Side-chain replacements in a minibinder for galactoside O-acetyltransferase

The starting design is a 66-residue minibinder whose three helices lie against strands and loops of galactoside O-acetyltransferase from Streptococcus. All structures and effects of sequence changes described here are computed, not measured.

Target sequence: MFNELGENVYIEPPLNANWGGHFYKIGNNVYINYNSTMVDDTRITIGSHTMIGPNVTLIAGTHPLETQLRKEGYQYNLPVSIGENSWLGANVTVLPGVTIGNNVVVGANSLVTKDIPDNTLVMGSPAKIVTKLD

Starting binder: MIEELNYLTEEQKKKLAHGVKVFKKNGSSDPLLKALLVSLKKMEDKDEATELAEEFIADAEEMDKH

Predicted complex (target, then binder):
């Protein structure tokens, strides 16, 4: 269920979400291709003009490691954010806590484990910078 | 610019051009699309560049079914 949704947003079914009561914030002019998976233990944000390919998995939030749970007594929230004007290719997986910037291209089958700066093409598992998009 | 991607077949170039139009129709911005095409031209690994172009085409074809 989407809590904040801009104009001209299309999500091609099916969408696989755990609907954990945390929500998607989606800007304007966003297309999400079929069979995306969204683990929304906390906020997932997608900026305007961003295109999400099929079978993309966005994983927001994770339970702390058992040791961290015992030491801290609370859960961590690790949101996922994707900026504006970006394209994520098919079968991309984005790990918890990652911020993908604006004007980013993520090649298909990439595993995004770290923040990606604006204006960058990344590919691979784990994703690495291939070139700047300028 | 697409015509300068000489490692692609003529059919791939036509599909890529159509894909750019489909992405724009669905809200993608011109600066991103231009940057993608520039990247396809400058990438040294032409097998990776071809794969990226084909990925873009496939996503666009799925979007175009709507």

The binder's F23, L52, F56 and D59 gather around target W87, with D59 forming a hydrogen bond to it. On one side, binder helix 2 rests against target N85, N103 and L133. On the other, the end of helix 3 and the tail reach target Y10, E12, Y31 and N33. Each step makes replacements in the baseline, meaning the best binder so far.

1. How is predicted binding affected by F23I+F56W, given that F23 touches target M51 and both phenylalanines touch target W87? Negatively, so the starting design remains the baseline. The variant cannot be placed reliably on the target. Shrinking one ring position while enlarging the other may spoil their joint fit around the tryptophan.

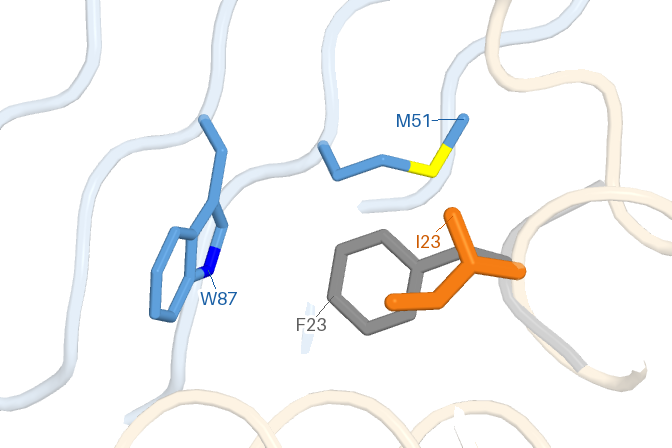
F23I is laid onto the earlier design's pose beside target M51 and W87, with the old side chain gray, the new one orange and target residues blue. Only one of the repeated predictions is pictured each time, with dashes for its possible hydrogen bonds; the text follows the consensus of the predictions, so the two can differ.

2. Would S29H+E55W help or hurt, when S29 hydrogen-bonds to target N85 and E55 to the backbone of target A108? It is predicted to hurt, and is set aside. No dependable arrangement emerges, but the two bulky rings may be unable to reproduce the polar contacts they replace.

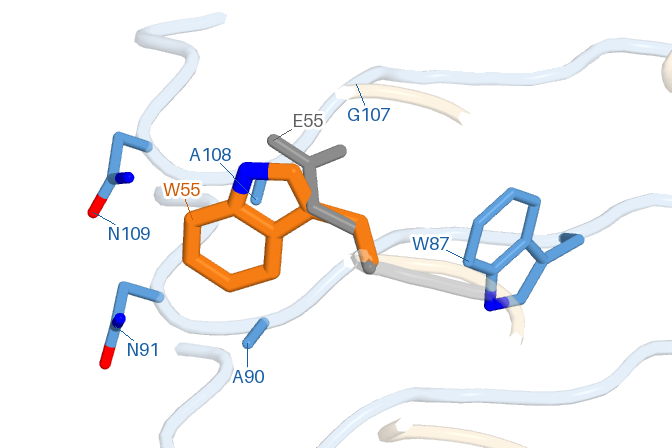
E55W is overlaid on the earlier pose near target W87, A90 and A108.

3. Is L52P+E62N expected to bind better or worse than the baseline, where L52 rests on target W87 and L121, and E62 touches target N33 and Y34 close to the like-charged target E12? Worse, so the baseline stands. The binding position is uncertain. Proline lacks the backbone NH that a helix needs, so it may distort helix 3 enough to outweigh any relief from charge repulsion.

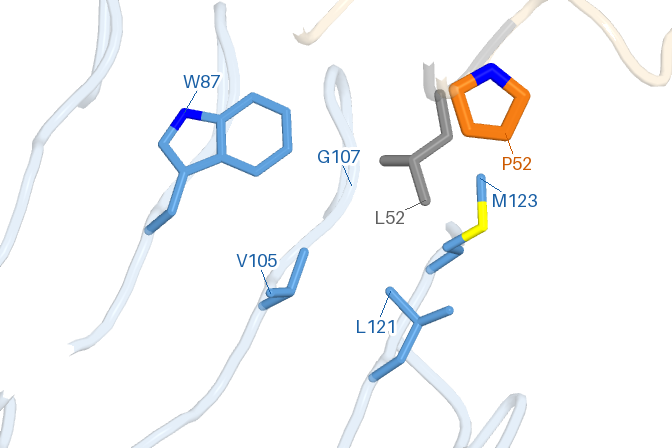
L52P is overlaid on the earlier pose near target W87, V105 and L121.

4. What is the binding outcome of L32M+E55D, where L32 meets target N85, S86 and N103, and E55 hydrogen-bonds to the backbone of target A108? A predicted improvement, and both replacements enter the baseline. M32 keeps those partners and adds target W87 and V105, while D55 touches target A108 without the hydrogen bond. Elsewhere, the binder's P31, V38 and S39 gain contacts, and its N26, S28 and M43 lose some. Methionine's longer reach may explain the gain, though neither replacement is tested alone.

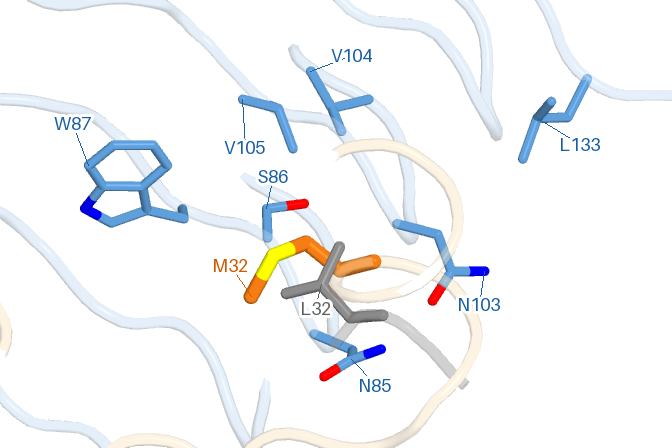
L32M is shown with target N85, W87, N103 and V105.

5. How does predicted binding respond to F56Y+D59M, when both old residues lie against target W87 and D59 also hydrogen-bonds to it? Very negatively, and the pair is dropped. The new contacts cannot be read with confidence. Methionine cannot match aspartate as a hydrogen-bond acceptor, and tyrosine may push a hydroxyl into a nonpolar space.

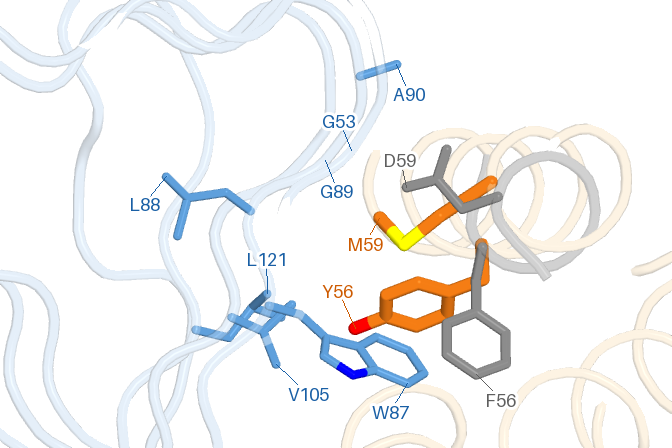
D59M and F56Y are shown with target G53, W87 and V105.

6. Would S29Y+D59I help or hurt, given the hydrogen bonds from S29 to target N85 and from D59 to target W87? It hurts greatly in the prediction, leaving the baseline unchanged. There is no trustworthy complex to inspect, but exchanging two compact polar side chains for bulkier ones probably sacrifices bonds at both sites.

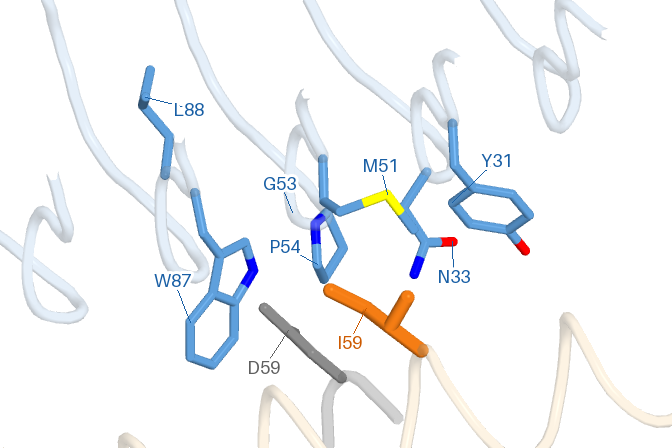
D59I is shown among target N33, M51 and W87.

7. If you order D59S+E62L, replacing the aspartate bonded to target W87 and the glutamate beside target N33 and Y34, should you expect better or worse binding? Far worse, by prediction, so neither is kept. The variant finds no clear placement. Serine may be too short to reach the tryptophan, and a third large loss involving D59 points toward that residue as important.

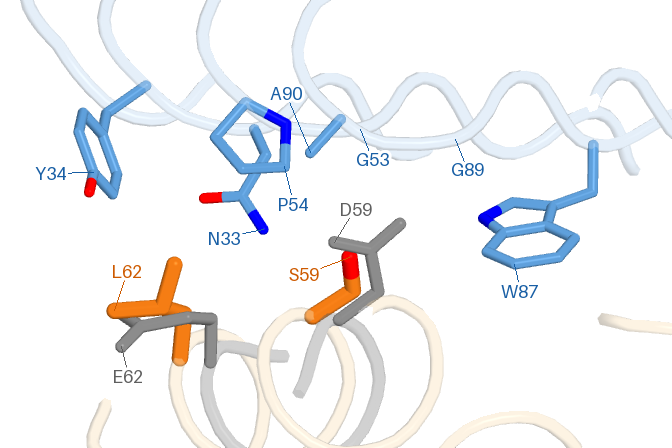
D59S and E62L are shown with target N33, Y34 and W87.

8. What is the outcome of F23V+F56I, which replaces one ring touching target M51 and W87 and another touching target W87? A large reduction in predicted binding, and the baseline holds. The geometry is unresolved. Smaller, beta-branched side chains probably cover the tryptophan less well, and valine is also a relatively poor helix former.

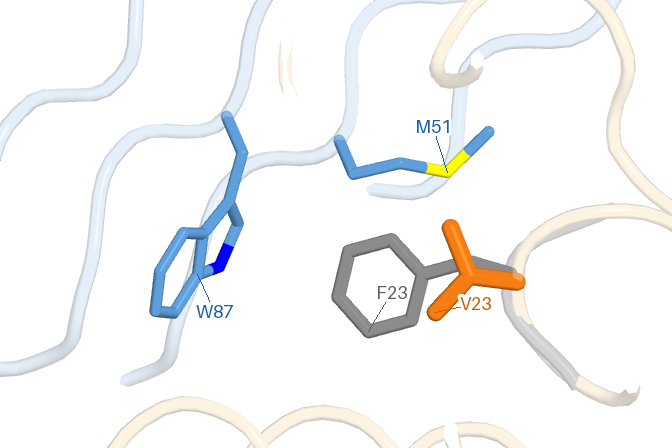
F23V is overlaid on the earlier pose beside target M51 and W87.

9. How is predicted binding affected by M32F+E48A, where M32 touches target N85, S86, W87, N103 and V105, and E48 has no steady partner? Very positively, and this becomes the baseline. F32 meets the same residues and A48 now touches target M123, while the contacts gained earlier by the binder's P31, V38 and S39 fade. A rigid ring may fill the site better than methionine, and alanine may suit a nonpolar neighbor better than glutamate. Their shares of the gain cannot be separated.

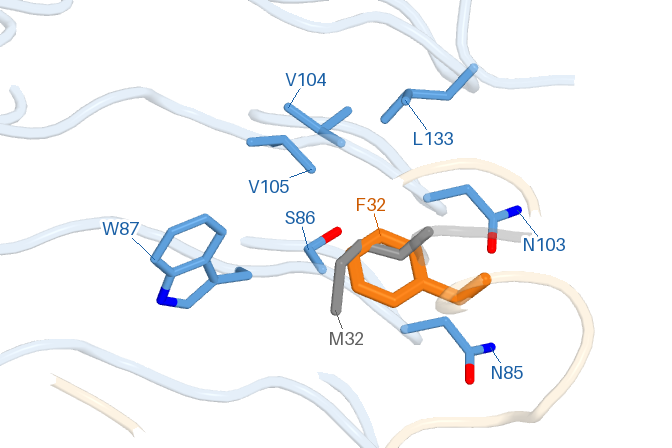
M32F is shown with target N85, W87, N103 and V105.

10. Would F23Q+M63I help or hurt, when F23 sits on target M51 and W87, and M63 on target Y31 and M51? It is predicted to hurt badly, and is not carried forward. No reliable structure results. Glutamine brings a polar amide to a hydrophobic patch, and isoleucine may lack the reach to span both of methionine's partners.

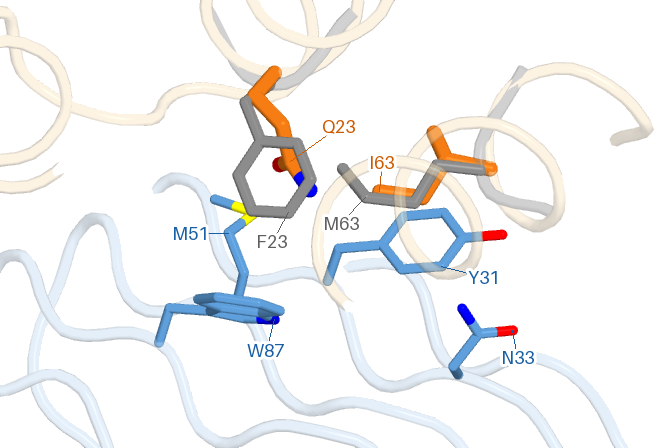
M63I and F23Q are overlaid on the earlier pose near target Y31, M51 and W87.

11. Should D55Y+D59S bind better or worse than the baseline, in which D55 touches target W87 and A108, and D59 hydrogen-bonds to target W87? Far worse; predicted binding drops sharply and both aspartates stay. Where the variant would sit is unclear. Serine may again miss the hydrogen bond, while tyrosine could crowd the nearby target loops.

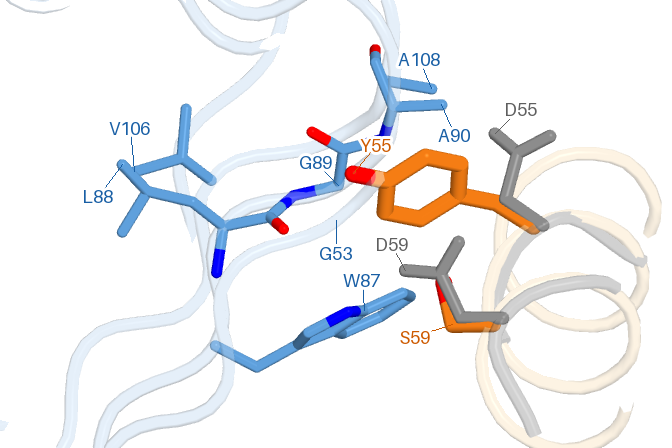
D55Y and D59S are overlaid on the earlier pose near target W87, A90 and A108.

12. What comes of S39I+D55V, where S39 only grazes target L121, T131, K132 and L133, and D55 lies against target W87 and A108? A large reduction in computed binding, so the baseline is retained. Without a dependable complex, the cause is open. Both new side chains are beta-branched and nonpolar, and may fit badly in helical positions that suit small polar groups.

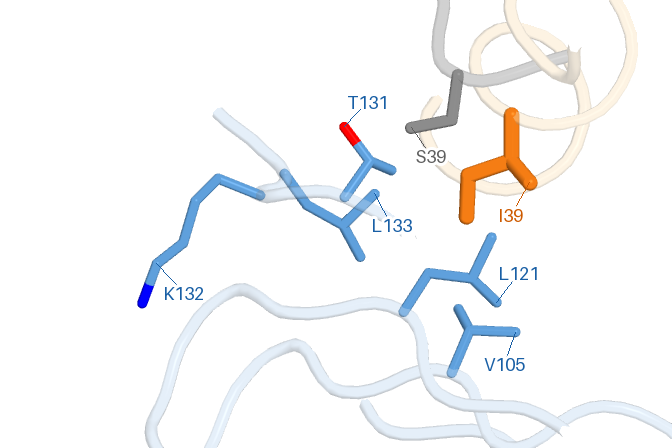
S39I is shown with target L121, T131 and L133.

13. How does predicted binding change with A35L+E62M, given that A35 touches only target L133 and E62 meets target N33 and Y34? It improves, and both replacements join the baseline. L35 reaches target V104, V105, N119, T120, L121 and T131 as well as L133. M62 lies against target E12, Y31 and N33, and its backbone hydrogen-bonds to that tyrosine. The binder's N26 and S29 gain hydrogen bonds, while its N26, M43 and D55 lose some packing. Leucine plausibly fills space that alanine leaves empty, and methionine removes a negative charge near target E12.

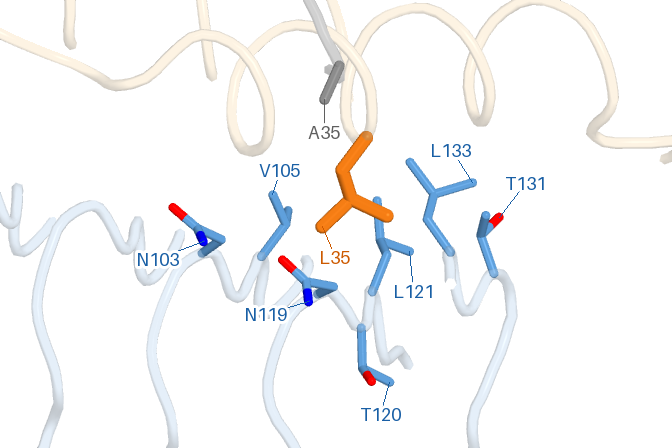
A35L is shown with target V105, L121, T131 and L133.

14. Would S28E+E61K help or hurt, when S28 just brushes target H49 and N85, and E61 makes no lasting contact? It hurts predicted binding severely, and is discarded. The variant has no well-defined placement, and the sparse original contacts do not explain so large a loss.

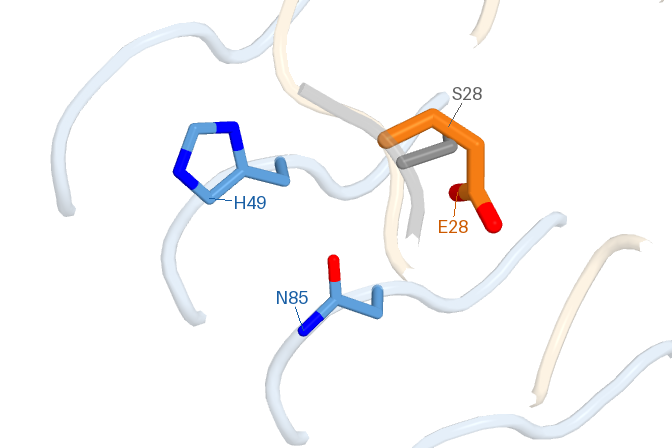
S28E is overlaid on the earlier pose beside target H49 and N85.

15. If you order K34F+M63E, replacing a lysine against target L133 and a methionine against target Y31 and M51, should you expect better or worse binding? Far worse, according to the prediction, so the baseline stays. The new contacts are uncertain. Burying glutamate's charge against nonpolar surface is a likely cost, although the added phenylalanine may also contribute.

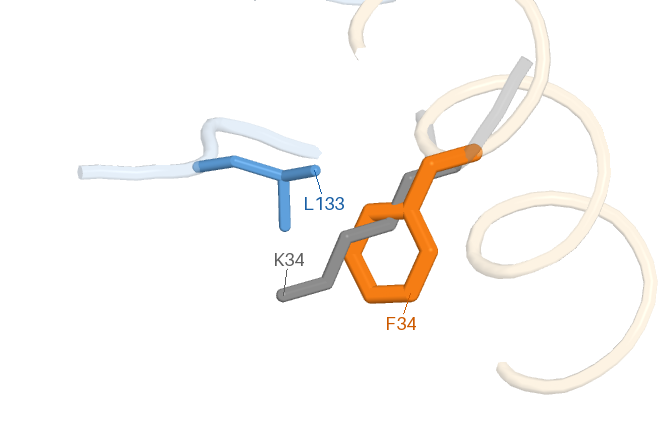
K34F is overlaid on the earlier pose beside target L133.

16. What is the binding outcome of A58E+M62E, where A58 has no steady partner and M62 touches target E12, Y31 and N33? A predicted reduction, and neither replacement is kept. E58 still makes no regular contact. E62 touches target Y31 but loses the backbone hydrogen bond and sits close to target E12, so repulsion between the two acids is a likely cause.

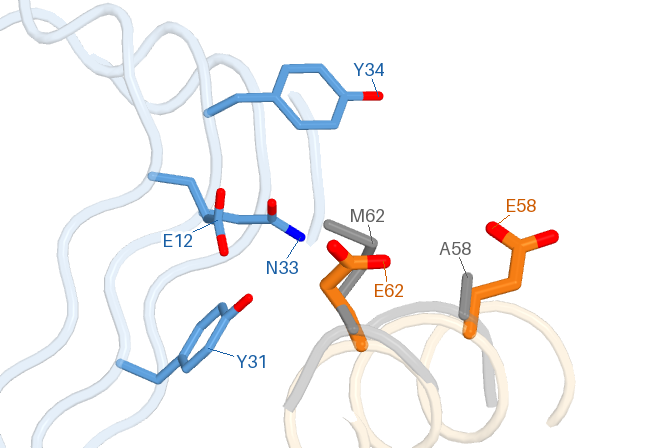
M62E and A58E are shown with target E12, Y31 and N33.

17. How is predicted binding affected by F23W+S39F, when F23 rests on target M51 and W87, and S39 now hydrogen-bonds to target T131? Negatively, leaving the baseline in place. W23 keeps the same partners, while F39 trades the hydrogen bond for contact with target V105, N119, T120, L121, T131 and L133. The binder's N26 and S29 lose backbone hydrogen bonds, though S29 and L35 gain other contacts. The larger rings may shift the binder, with F39 competing for surface that L35 already covers.

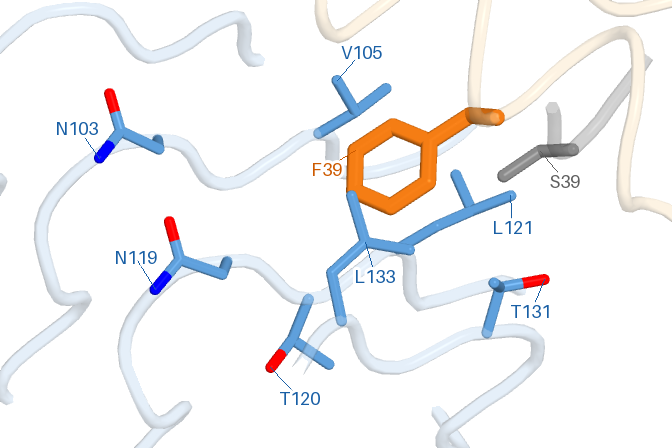
S39F is shown with target V105, L121, T131 and L133.

18. Would S28H+M62E help or hurt, given that S28 lightly touches target H49 and N85, and M62 meets target E12, Y31 and N33? It is predicted to hurt, so the baseline is unchanged. H28 lies against target H49, T50 and N85 and hydrogen-bonds to the backbone of target H49, but the binder's F32, D55 and M63 each lose a contact. E62 keeps the backbone bond to target Y31 while again placing a negative charge near target E12, which may outweigh anything the histidine adds.

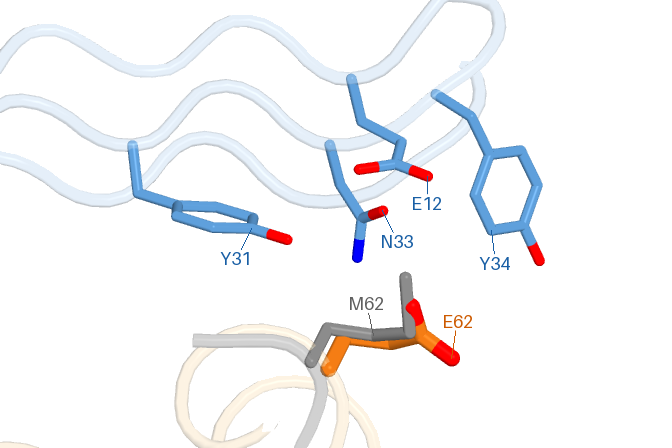
M62E is shown with target E12, Y31, N33 and Y34.

The best design overall is the one from step 13, which is predicted to bind far better than the start. It carries L32F+A35L+E48A+E55D+E62M.

Final binder: MIEELNYLTEEQKKKLAHGVKVFKKNGSSDPFLKLLLVSLKKMEDKDAATELAEDFIADAEMMDKH

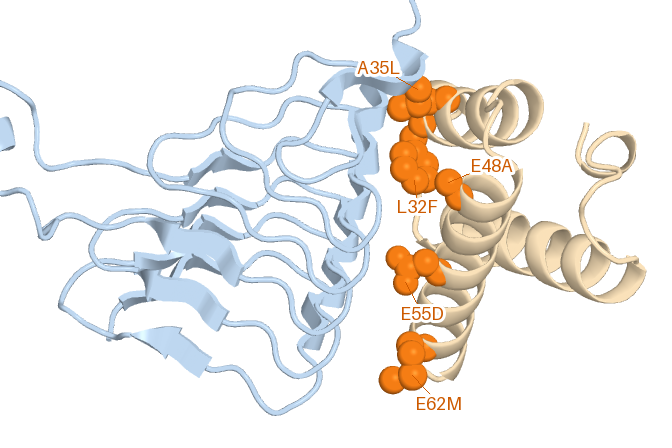
The whole final complex shows the target in pale blue and the binder in pale orange, with side chains that differ from the start as orange spheres.

The predictions favor a binder built around target W87. Phenylalanines at binder positions 23, 32 and 56, together with L52, supply the nonpolar contact. Short acidic side chains complete the site: D59 hydrogen-bonds to target W87 and N33, and D55 to the backbone of target A90. Every variant lacking D59 fares far worse, although replacements always come in pairs, so each single-position preference is an inference.

On one flank, the predictions favor a medium-sized hydrophobic residue such as leucine at binder position 35, covering target V105, L121 and L133. Small polar residues suit positions 28, 29 and 39, with S29 hydrogen-bonding to target N85 and N103, and S39 to target T131. On the other flank, flexible, uncharged methionines at binder positions 62 and 63 suit the surface around target Y31 and M51.

The predictions disfavor negative charge at binder positions 62 and 63, proline within helix 3, and smaller, larger or more polar substitutes for F23 and F56. They also disfavor bulky side chains at positions 28, 29, 39 and 55, even where these touch more of the target.